Shaping a minibinder for the theta subunit of DNA polymerase III

A tyrosine on a helix of the target lies at the heart of this site, with hydrophobic side chains and several lysines and arginines around it. The target is the theta subunit of DNA polymerase III from Gammaproteobacteria, and the binder is a helical protein of 70 residues.

Target sequence: MNIANLTQEEKDKINVDLAASGVAYKERLNMPVVASEVERQQPAHLREYFNERLVFYRDRSEKLPDGKSVQYLKKEKYINCDKL

Starting binder: MKKETTKERLIRFWDAFEKLRDELRKGVSDGDDKKVAEALEQLRELAAEAEEQGDPELAKAAADAIEIVE

The predicted pose of the binder on its target:
């Protein structure tokens, strides 16, 4: 209900936050993603924010389960990561 | 036909999740409260299904996306 009243900056921060979460979880699931390319797609003034959120979501999602414990999609050709 | 593997289920759920995230992004960009509310509702349903199936990573990803927008 409140989305229509958000400033453009607030909308941009939501989208940056969603992008960072998406990168971290794709990495957790071994899905194809390139964090630096997603960063470049973000508004320049929000790239520091993006990186801060990415660190946050990586920490939440990757507490080191031995790195090889999540291999859902590497061999299944789930490569459609461009949508961000 | 009916014997979906765990990996196939997770791929299907993740694809649905990505589509809902894209709808959230578009609704936020457009300032479309109704589109955002509808996408959030579907995302909650997806998170609940993921929890029922024992897929905690997808459930957590969906919950985080909901929290970002709410």
């Amino acid at each position: 209900m409140n989305i229509a009243n958000l400033t453009q900056e607030e909308k941009d921060k939501i989208n940056v936050d969603l992008a960072a979460s998406g990168v971290a979880y794709k990495e957790r699931l071994n899905m194809p993603v390139v964090a630096s390319e997603v960063e470049r797609q973000q508004p320049a003034h929000l790239r520091e924010y993006f990186n801060e959120r990415l660190v946050f979501y990586r920490d939440r999602s990757e507490k080191l389960p031995d790195g090889k414990s999540v291999q859902y999609l590497k061999k299944e050709k789930y490569i459609n990561c461009d949508k961000l | 036909m009916k014997k979906e593997t765990t990996k196939e289920r997770l791929i299907r759920f993740w694809d649905a999740f990505e589509k809902l995230r894209d709808e959230l992004r578009k609704g936020v960009s457009d300032g479309d409260d109704k589109k955002v509310a509808e996408a959030l509702e579907q995302l909650r349903e997806l998170a609940a299904e993921a929890e029922e199936q024992g897929d905690p990573e997808l459930a957590k990803a969906a919950a985080d996306a909901i929290e970002i927008v709410e």

All structures here are predicted, and every effect comes from a computed assessment of the interface rather than an experiment.

The tyrosine is the target's Tyr25, initially met by binder Trp14, Ala61 and Asp64. Binder Val28, Ile68 and Val69 cover the stretch around the target's Ile14 and Leu18. Mutations are always in the binder, and each design is made from and compared with the reference, the best design so far.

Q: What does Glu18→Leu do?

A: Computed binding goes down sharply. Binder Glu18 forms a salt bridge with the target's Lys26, and with leucine there the model cannot place the binder reliably. Losing the charge pair is a plausible cause, especially as binder Arg21 also holds a positive charge near that lysine.

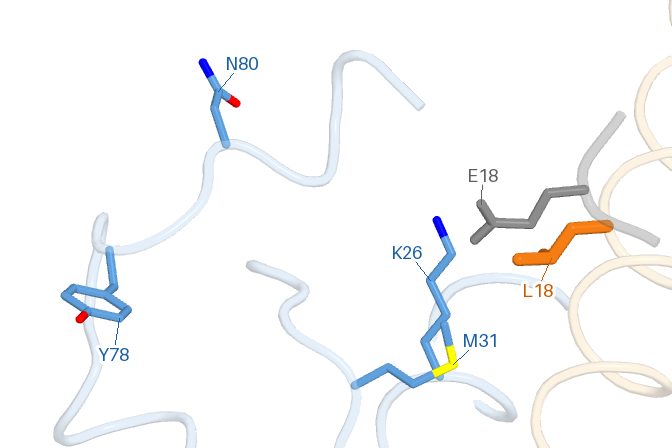
Glu18→Leu near the target's Lys26, Met31, Tyr78 and Asn80, with the old side chain gray, the new one orange and target residues blue. Dashes in these pictures mark polar contacts in a single prediction; the discussion ignores those that don't recur across predictions.

Q: How does Lys7→Glu/Asp64→Asn fare?

A: The calculation disfavors it. Binder Lys7 only grazes the target's Tyr72 and Glu76, and Glu7 makes no lasting contact. In a shifted pose, binder Asn64 still meets the target's Tyr25 and Tyr57, but a hydrogen bond replaces the salt bridge to Arg60. Either mutation could be responsible.

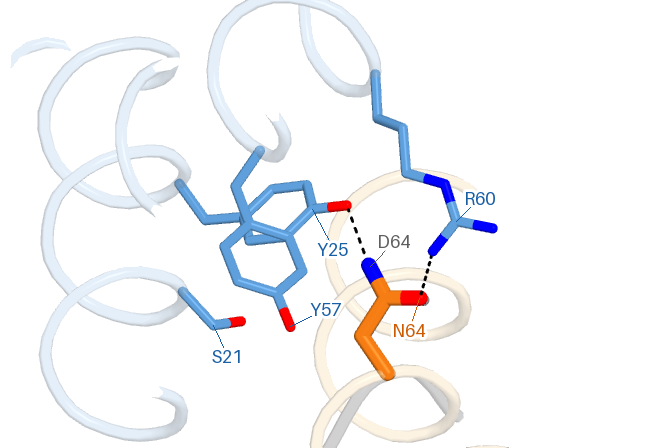
Asp64→Asn with the target's Ser21, Tyr25, Tyr57 and Arg60.

Q: What follows from Val28→Asp/Glu57→Lys?

A: Computed binding falls steeply, and no dependable pose emerges. Binder Val28 rests against the target's Lys11 and Ile14, while binder Glu57 pairs with the target's Arg28. Putting a charge into a hydrophobic contact and setting lysine opposite arginine could both hurt, and their shares cannot be separated.

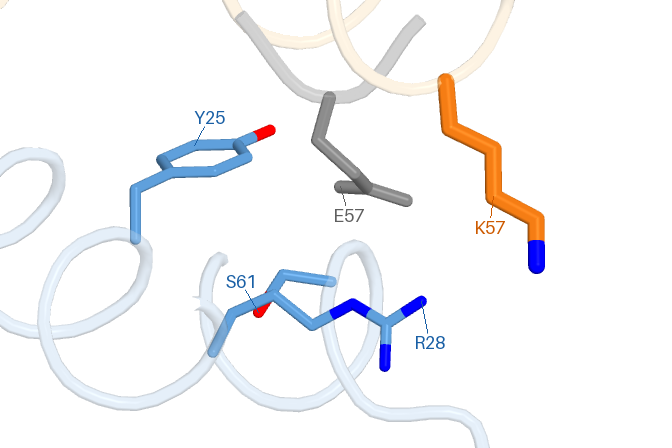
Glu57→Lys, laid onto the reference pose, with the target's Tyr25, Arg28 and Ser61.

Q: And Asp22→Asn/Asp30→Glu?

A: Computed binding is about unchanged. Neither new side chain holds a target contact, and of the old ones only Asp30 brushes the target, at Lys11. The pose moves: binder Arg25 reaches the target's Leu18 as binder Val69 leaves it, and binder Glu57 loses its salt bridge. That bridge seems dispensable in this arrangement.

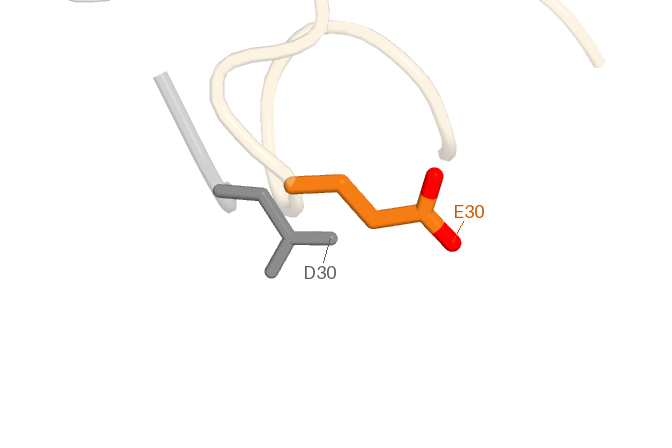
Asp30→Glu, with no target residue near enough to draw.

Q: What does Asp64→Asn do alone?

A: It lowers computed binding. Binder Asn64 keeps the hydrogen bond to the target's Tyr25 but loses both the packing against Tyr57 and the salt bridge to Arg60. In this background, nothing appears to make up for those losses.

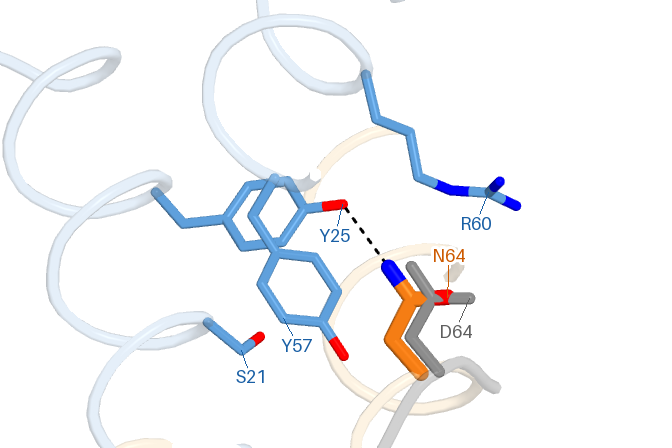
Asp64→Asn beside the target's Ser21, Tyr25, Tyr57 and Arg60.

Q: What happens with Trp14→Lys?

A: The design is strongly disfavored by the calculation, which finds no trustworthy pose. Binder Trp14 spreads across the target's Tyr25, Lys26, Leu29 and Met31. Lysine gives up that broad ring and brings positive charge to a lysine-rich region, probably a costly combination.

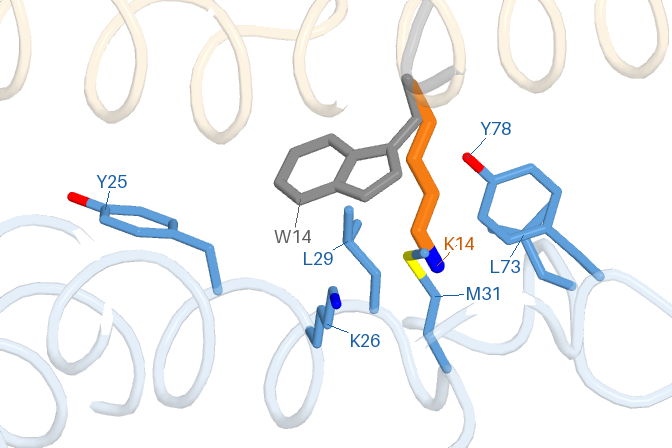
Trp14→Lys, laid onto the reference pose, among the target's Tyr25, Lys26, Leu29, Met31, Leu73 and Tyr78.

Q: What happens with Trp14→Glu/Lys60→Leu?

A: Computed binding goes up, and this design becomes the reference. Binder Glu14 hydrogen-bonds to the target's Tyr25, lies against Met31 and Lys77, and forms a salt bridge with Lys74. Binder Lys60, formerly close to the like charge of the target's Arg60, gives way to a leucine that touches the target's Leu64. As the pose shifts, binder Phe17 settles against Tyr25 and binder Asp64 loses its hydrogen bond to that ring. Both mutations plausibly suit a positive surface, but neither can be credited alone.

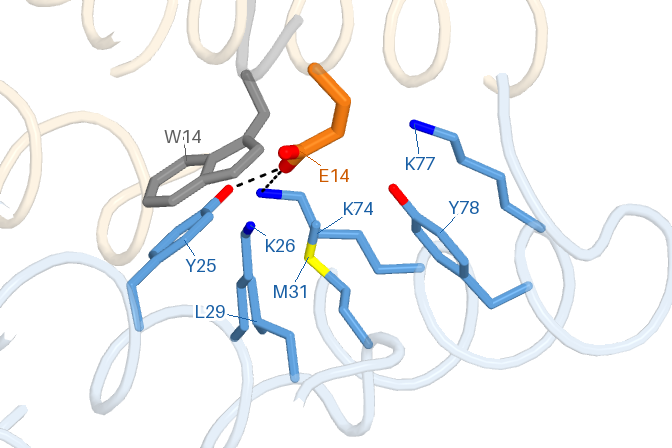
Trp14→Glu among the target's Tyr25, Lys26, Leu29, Met31, Lys74, Lys77 and Tyr78.

Q: What is the effect of Phe17→Gln?

A: Computed binding drops. Binder Gln17 still touches the target's Tyr25, but binder Glu14 loses its hydrogen bond to that residue. New hydrogen bonds from binder Arg21 to the target's Ser21 and Leu18 backbone evidently do not compensate. An aromatic ring may support the tyrosine better than a flexible amide does.

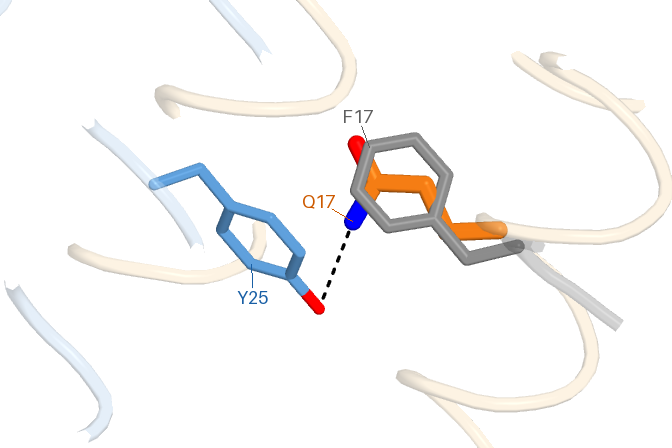
Phe17→Gln next to the target's Tyr25.

Q: How does Glu14→Tyr/Asp33→Leu compare?

A: The calculation disfavors it heavily. Binder Tyr14 lies against the target's Lys26, Leu29 and Met31, without the glutamate's bonds to Tyr25 and Lys74. Binder Leu33 touches the target's Ile3 and Ala4 but lacks the aspartate's hydrogen bonds to their backbone. The pose shifts too, parting binder Phe17 from Tyr25. Lost polar contacts at either position could explain the fall.

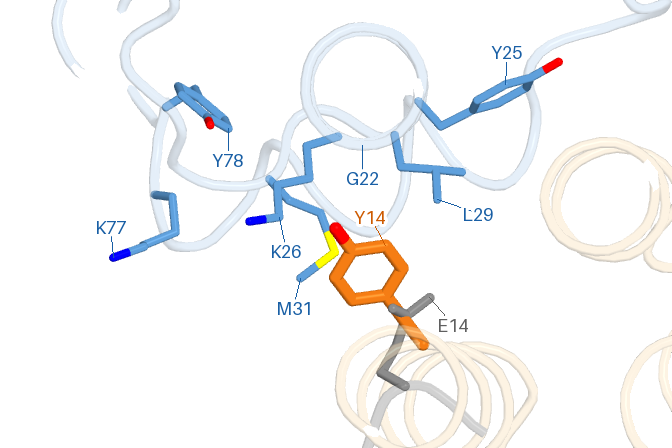
Glu14→Tyr among the target's Gly22, Tyr25, Lys26, Leu29, Met31, Lys77 and Tyr78.

Q: What does Asp64→Asn do in the present reference?

A: Here it is favored by the calculation, and it is carried forward. Binder Asn64 stays against the target's Tyr57 and hydrogen-bonds to Arg60. That arginine also gains a salt bridge from binder Glu67 and packing from binder Leu60. These new partners may explain why a mutation disfavored earlier now helps: the charge pair moves along the helix instead of vanishing.

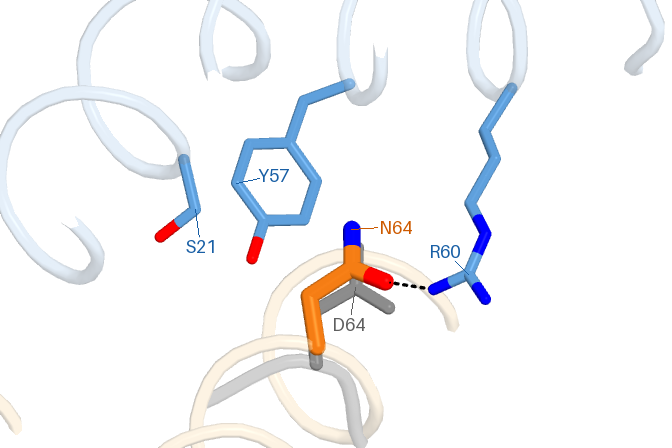
Asp64→Asn with the target's Ser21, Tyr57 and Arg60.

Q: What comes of Asp32→Glu?

A: Computed binding holds about level. Binder Asp32 sits in a loop and only skims the target's Ile3, while Glu32 has no regular partner. The charge is conserved at a peripheral position, which fits the neutral result.

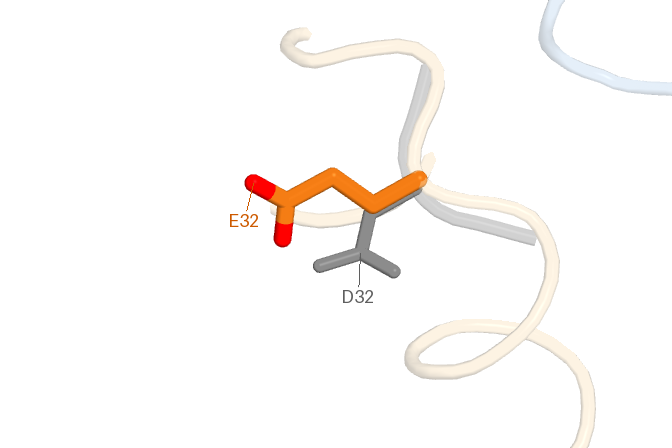
Asp32→Glu, with no target residue within drawing range.

Q: And Leu10→Arg?

A: The calculation shows no real preference. Neither side chain at binder position 10 keeps a contact with the target in these poses. Binder Glu14 leaves the target's Leu84, and binder Leu58 leaves Tyr25, at no apparent cost.

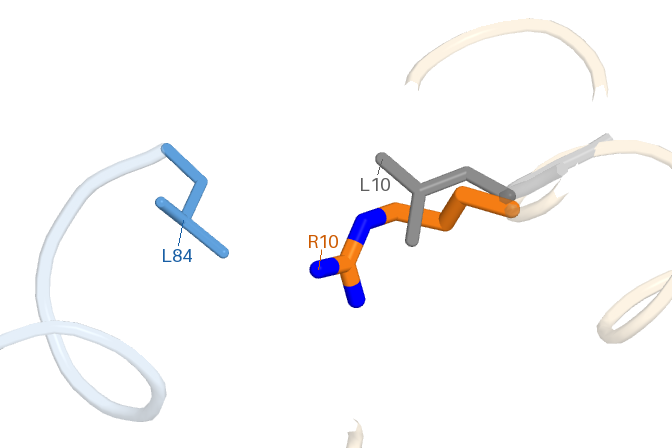
Leu10→Arg near the target's Leu84, with the old binder laid onto the new pose.

Q: What results from Glu67→Asn?

A: Computed binding goes down a long way, and the binder's placement becomes uncertain. Binder Glu67 supplies the salt bridge to the target's Arg60. With position 64 already neutral, a shorter, uncharged side chain probably leaves that arginine without an acidic partner.

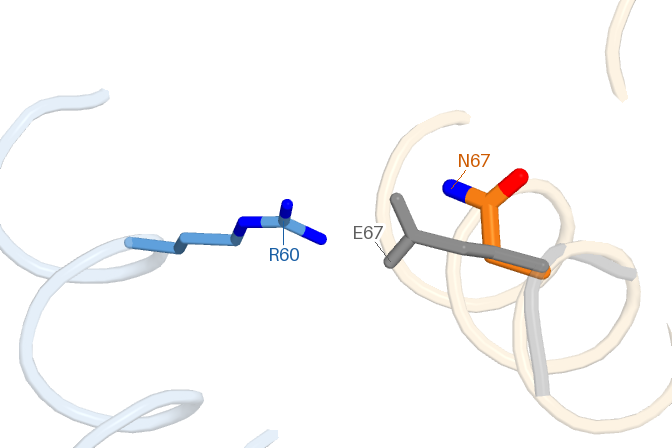
Glu67→Asn, laid onto the reference pose, beside the target's Arg60.

Q: What about Asp55→Glu/Glu67→Arg?

A: This pair is strongly disfavored by the calculation. Binder Glu55 gains only a glancing contact with the target's Lys68. Binder Arg67 finds no stable partner, and the target's Arg60 loses both its salt bridge and its hydrogen bond from binder Asn64. Given the previous design, position 67 is the likelier cause, though it is not isolated here.

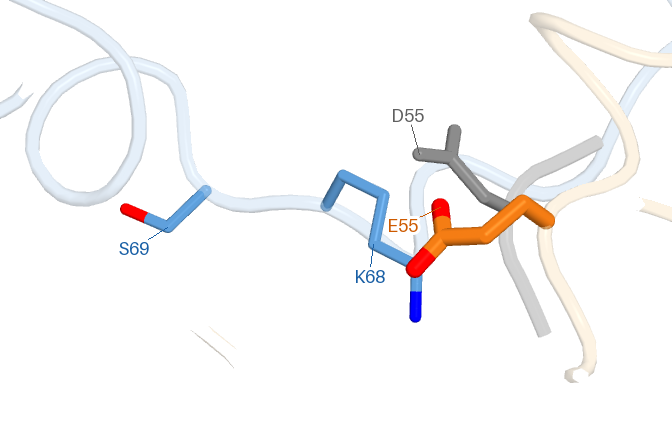
Asp55→Glu near the target's Lys68 and Ser69.

Q: What does Ala65→His do?

A: Computed binding rises, making this design the reference. Binder Ala65 hardly reaches the target's Leu18, whereas histidine fits against Leu18 and Ser21 and hydrogen-bonds to the serine. Its ring seems to fill spare room while offering a polar atom to the hydroxyl. The salt bridge from binder Glu18 to the target's Lys26 also reappears.

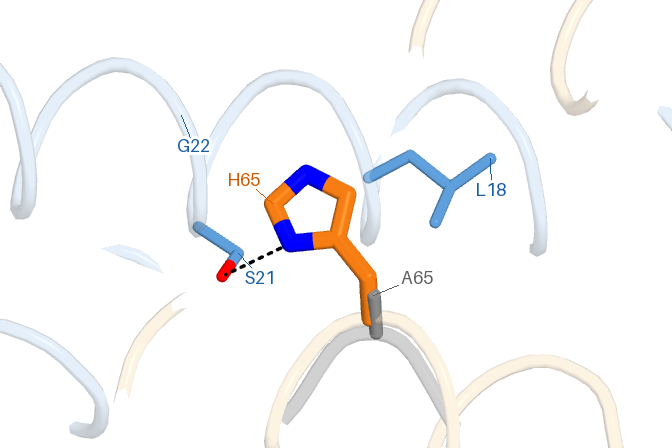
Ala65→His with the target's Leu18, Ser21 and Gly22.

Q: How does Leu58→Ser fare?

A: Computed binding declines markedly. Binder Leu58 leans on the target's Tyr25, and serine does not. Binder Glu14 also loses its hold on the tyrosine, although binder Phe13 moves in. Since the Leu58 contact lapsed harmlessly with Leu10→Arg, the leucine's bulk may matter mainly for keeping its neighbors in place.

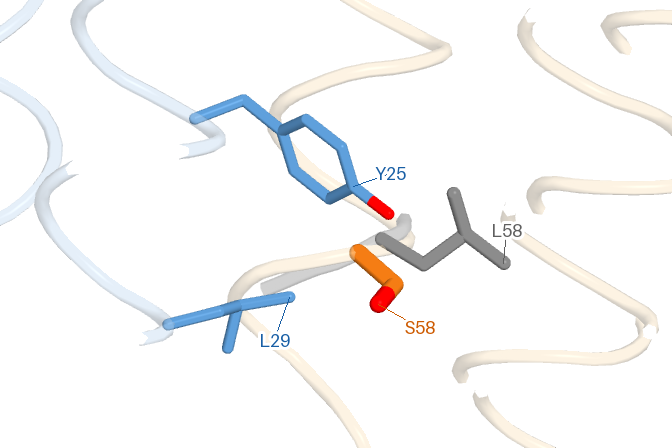
Leu58→Ser near the target's Tyr25 and Leu29.

Q: What is the effect of Val28→Lys?

A: It sends computed binding far down, with no credible pose. Binder Val28 nestles among the target's Lys11, Ile14 and Asn15. Lysine is longer and charged, and may both crowd this spot and repel Lys11. The earlier design containing Asp28 is consistent with a need for something compact and nonpolar.

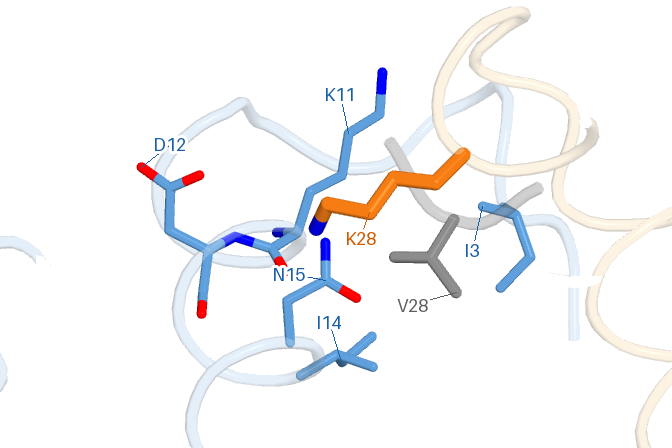
Val28→Lys, laid onto the reference pose, with the target's Ile3, Lys11, Asp12, Ile14 and Asn15.

The best design overall carries Trp14→Glu/Lys60→Leu/Asp64→Asn/Ala65→His. Its computed binding is far above that of the start, and its interface is predicted with confidence.

Final binder: MKKETTKERLIRFEDAFEKLRDELRKGVSDGDDKKVAEALEQLRELAAEAEEQGDPELALAAANHIEIVE

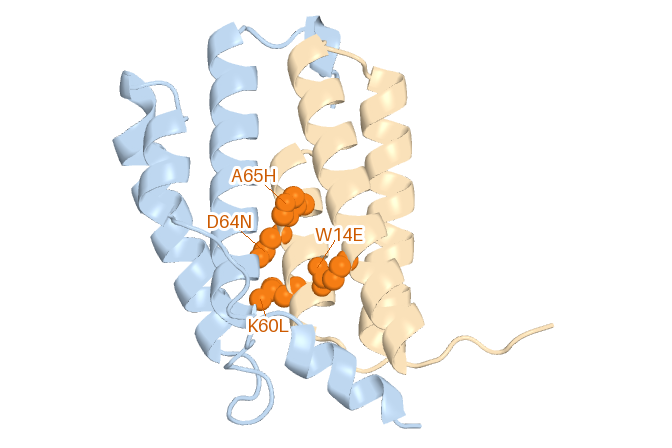
The final complex, with the target pale blue, the binder pale orange and the side chains that differ from the start as orange spheres.

The predictions favor surrounding the target's Tyr25 with an aromatic ring at binder position 17, a hydrophobic side chain at 58 and a hydrogen-bonding glutamate at 14, the last favored in company with Leu60. They favor acids at binder positions 18 and 67, facing the target's Lys26 and Arg60, with asparagine at 64 preferred only in the background where Leu60 and Glu67 also engage that arginine. Along the target's stretch from Lys11 to Ser21, they favor a compact valine at binder position 28 and a histidine at 65 that both packs and hydrogen-bonds. Binder Asp33, Glu57 and Ile68 also contribute contacts, but none is tested alone.

The calculations argue against lysine at binder positions 14 and 28, removing the acids at 18 and 67, and polar replacements at 17 and 58. Binder positions 10, 22, 30 and 32 tolerate the mutations tried, with little change in computed binding.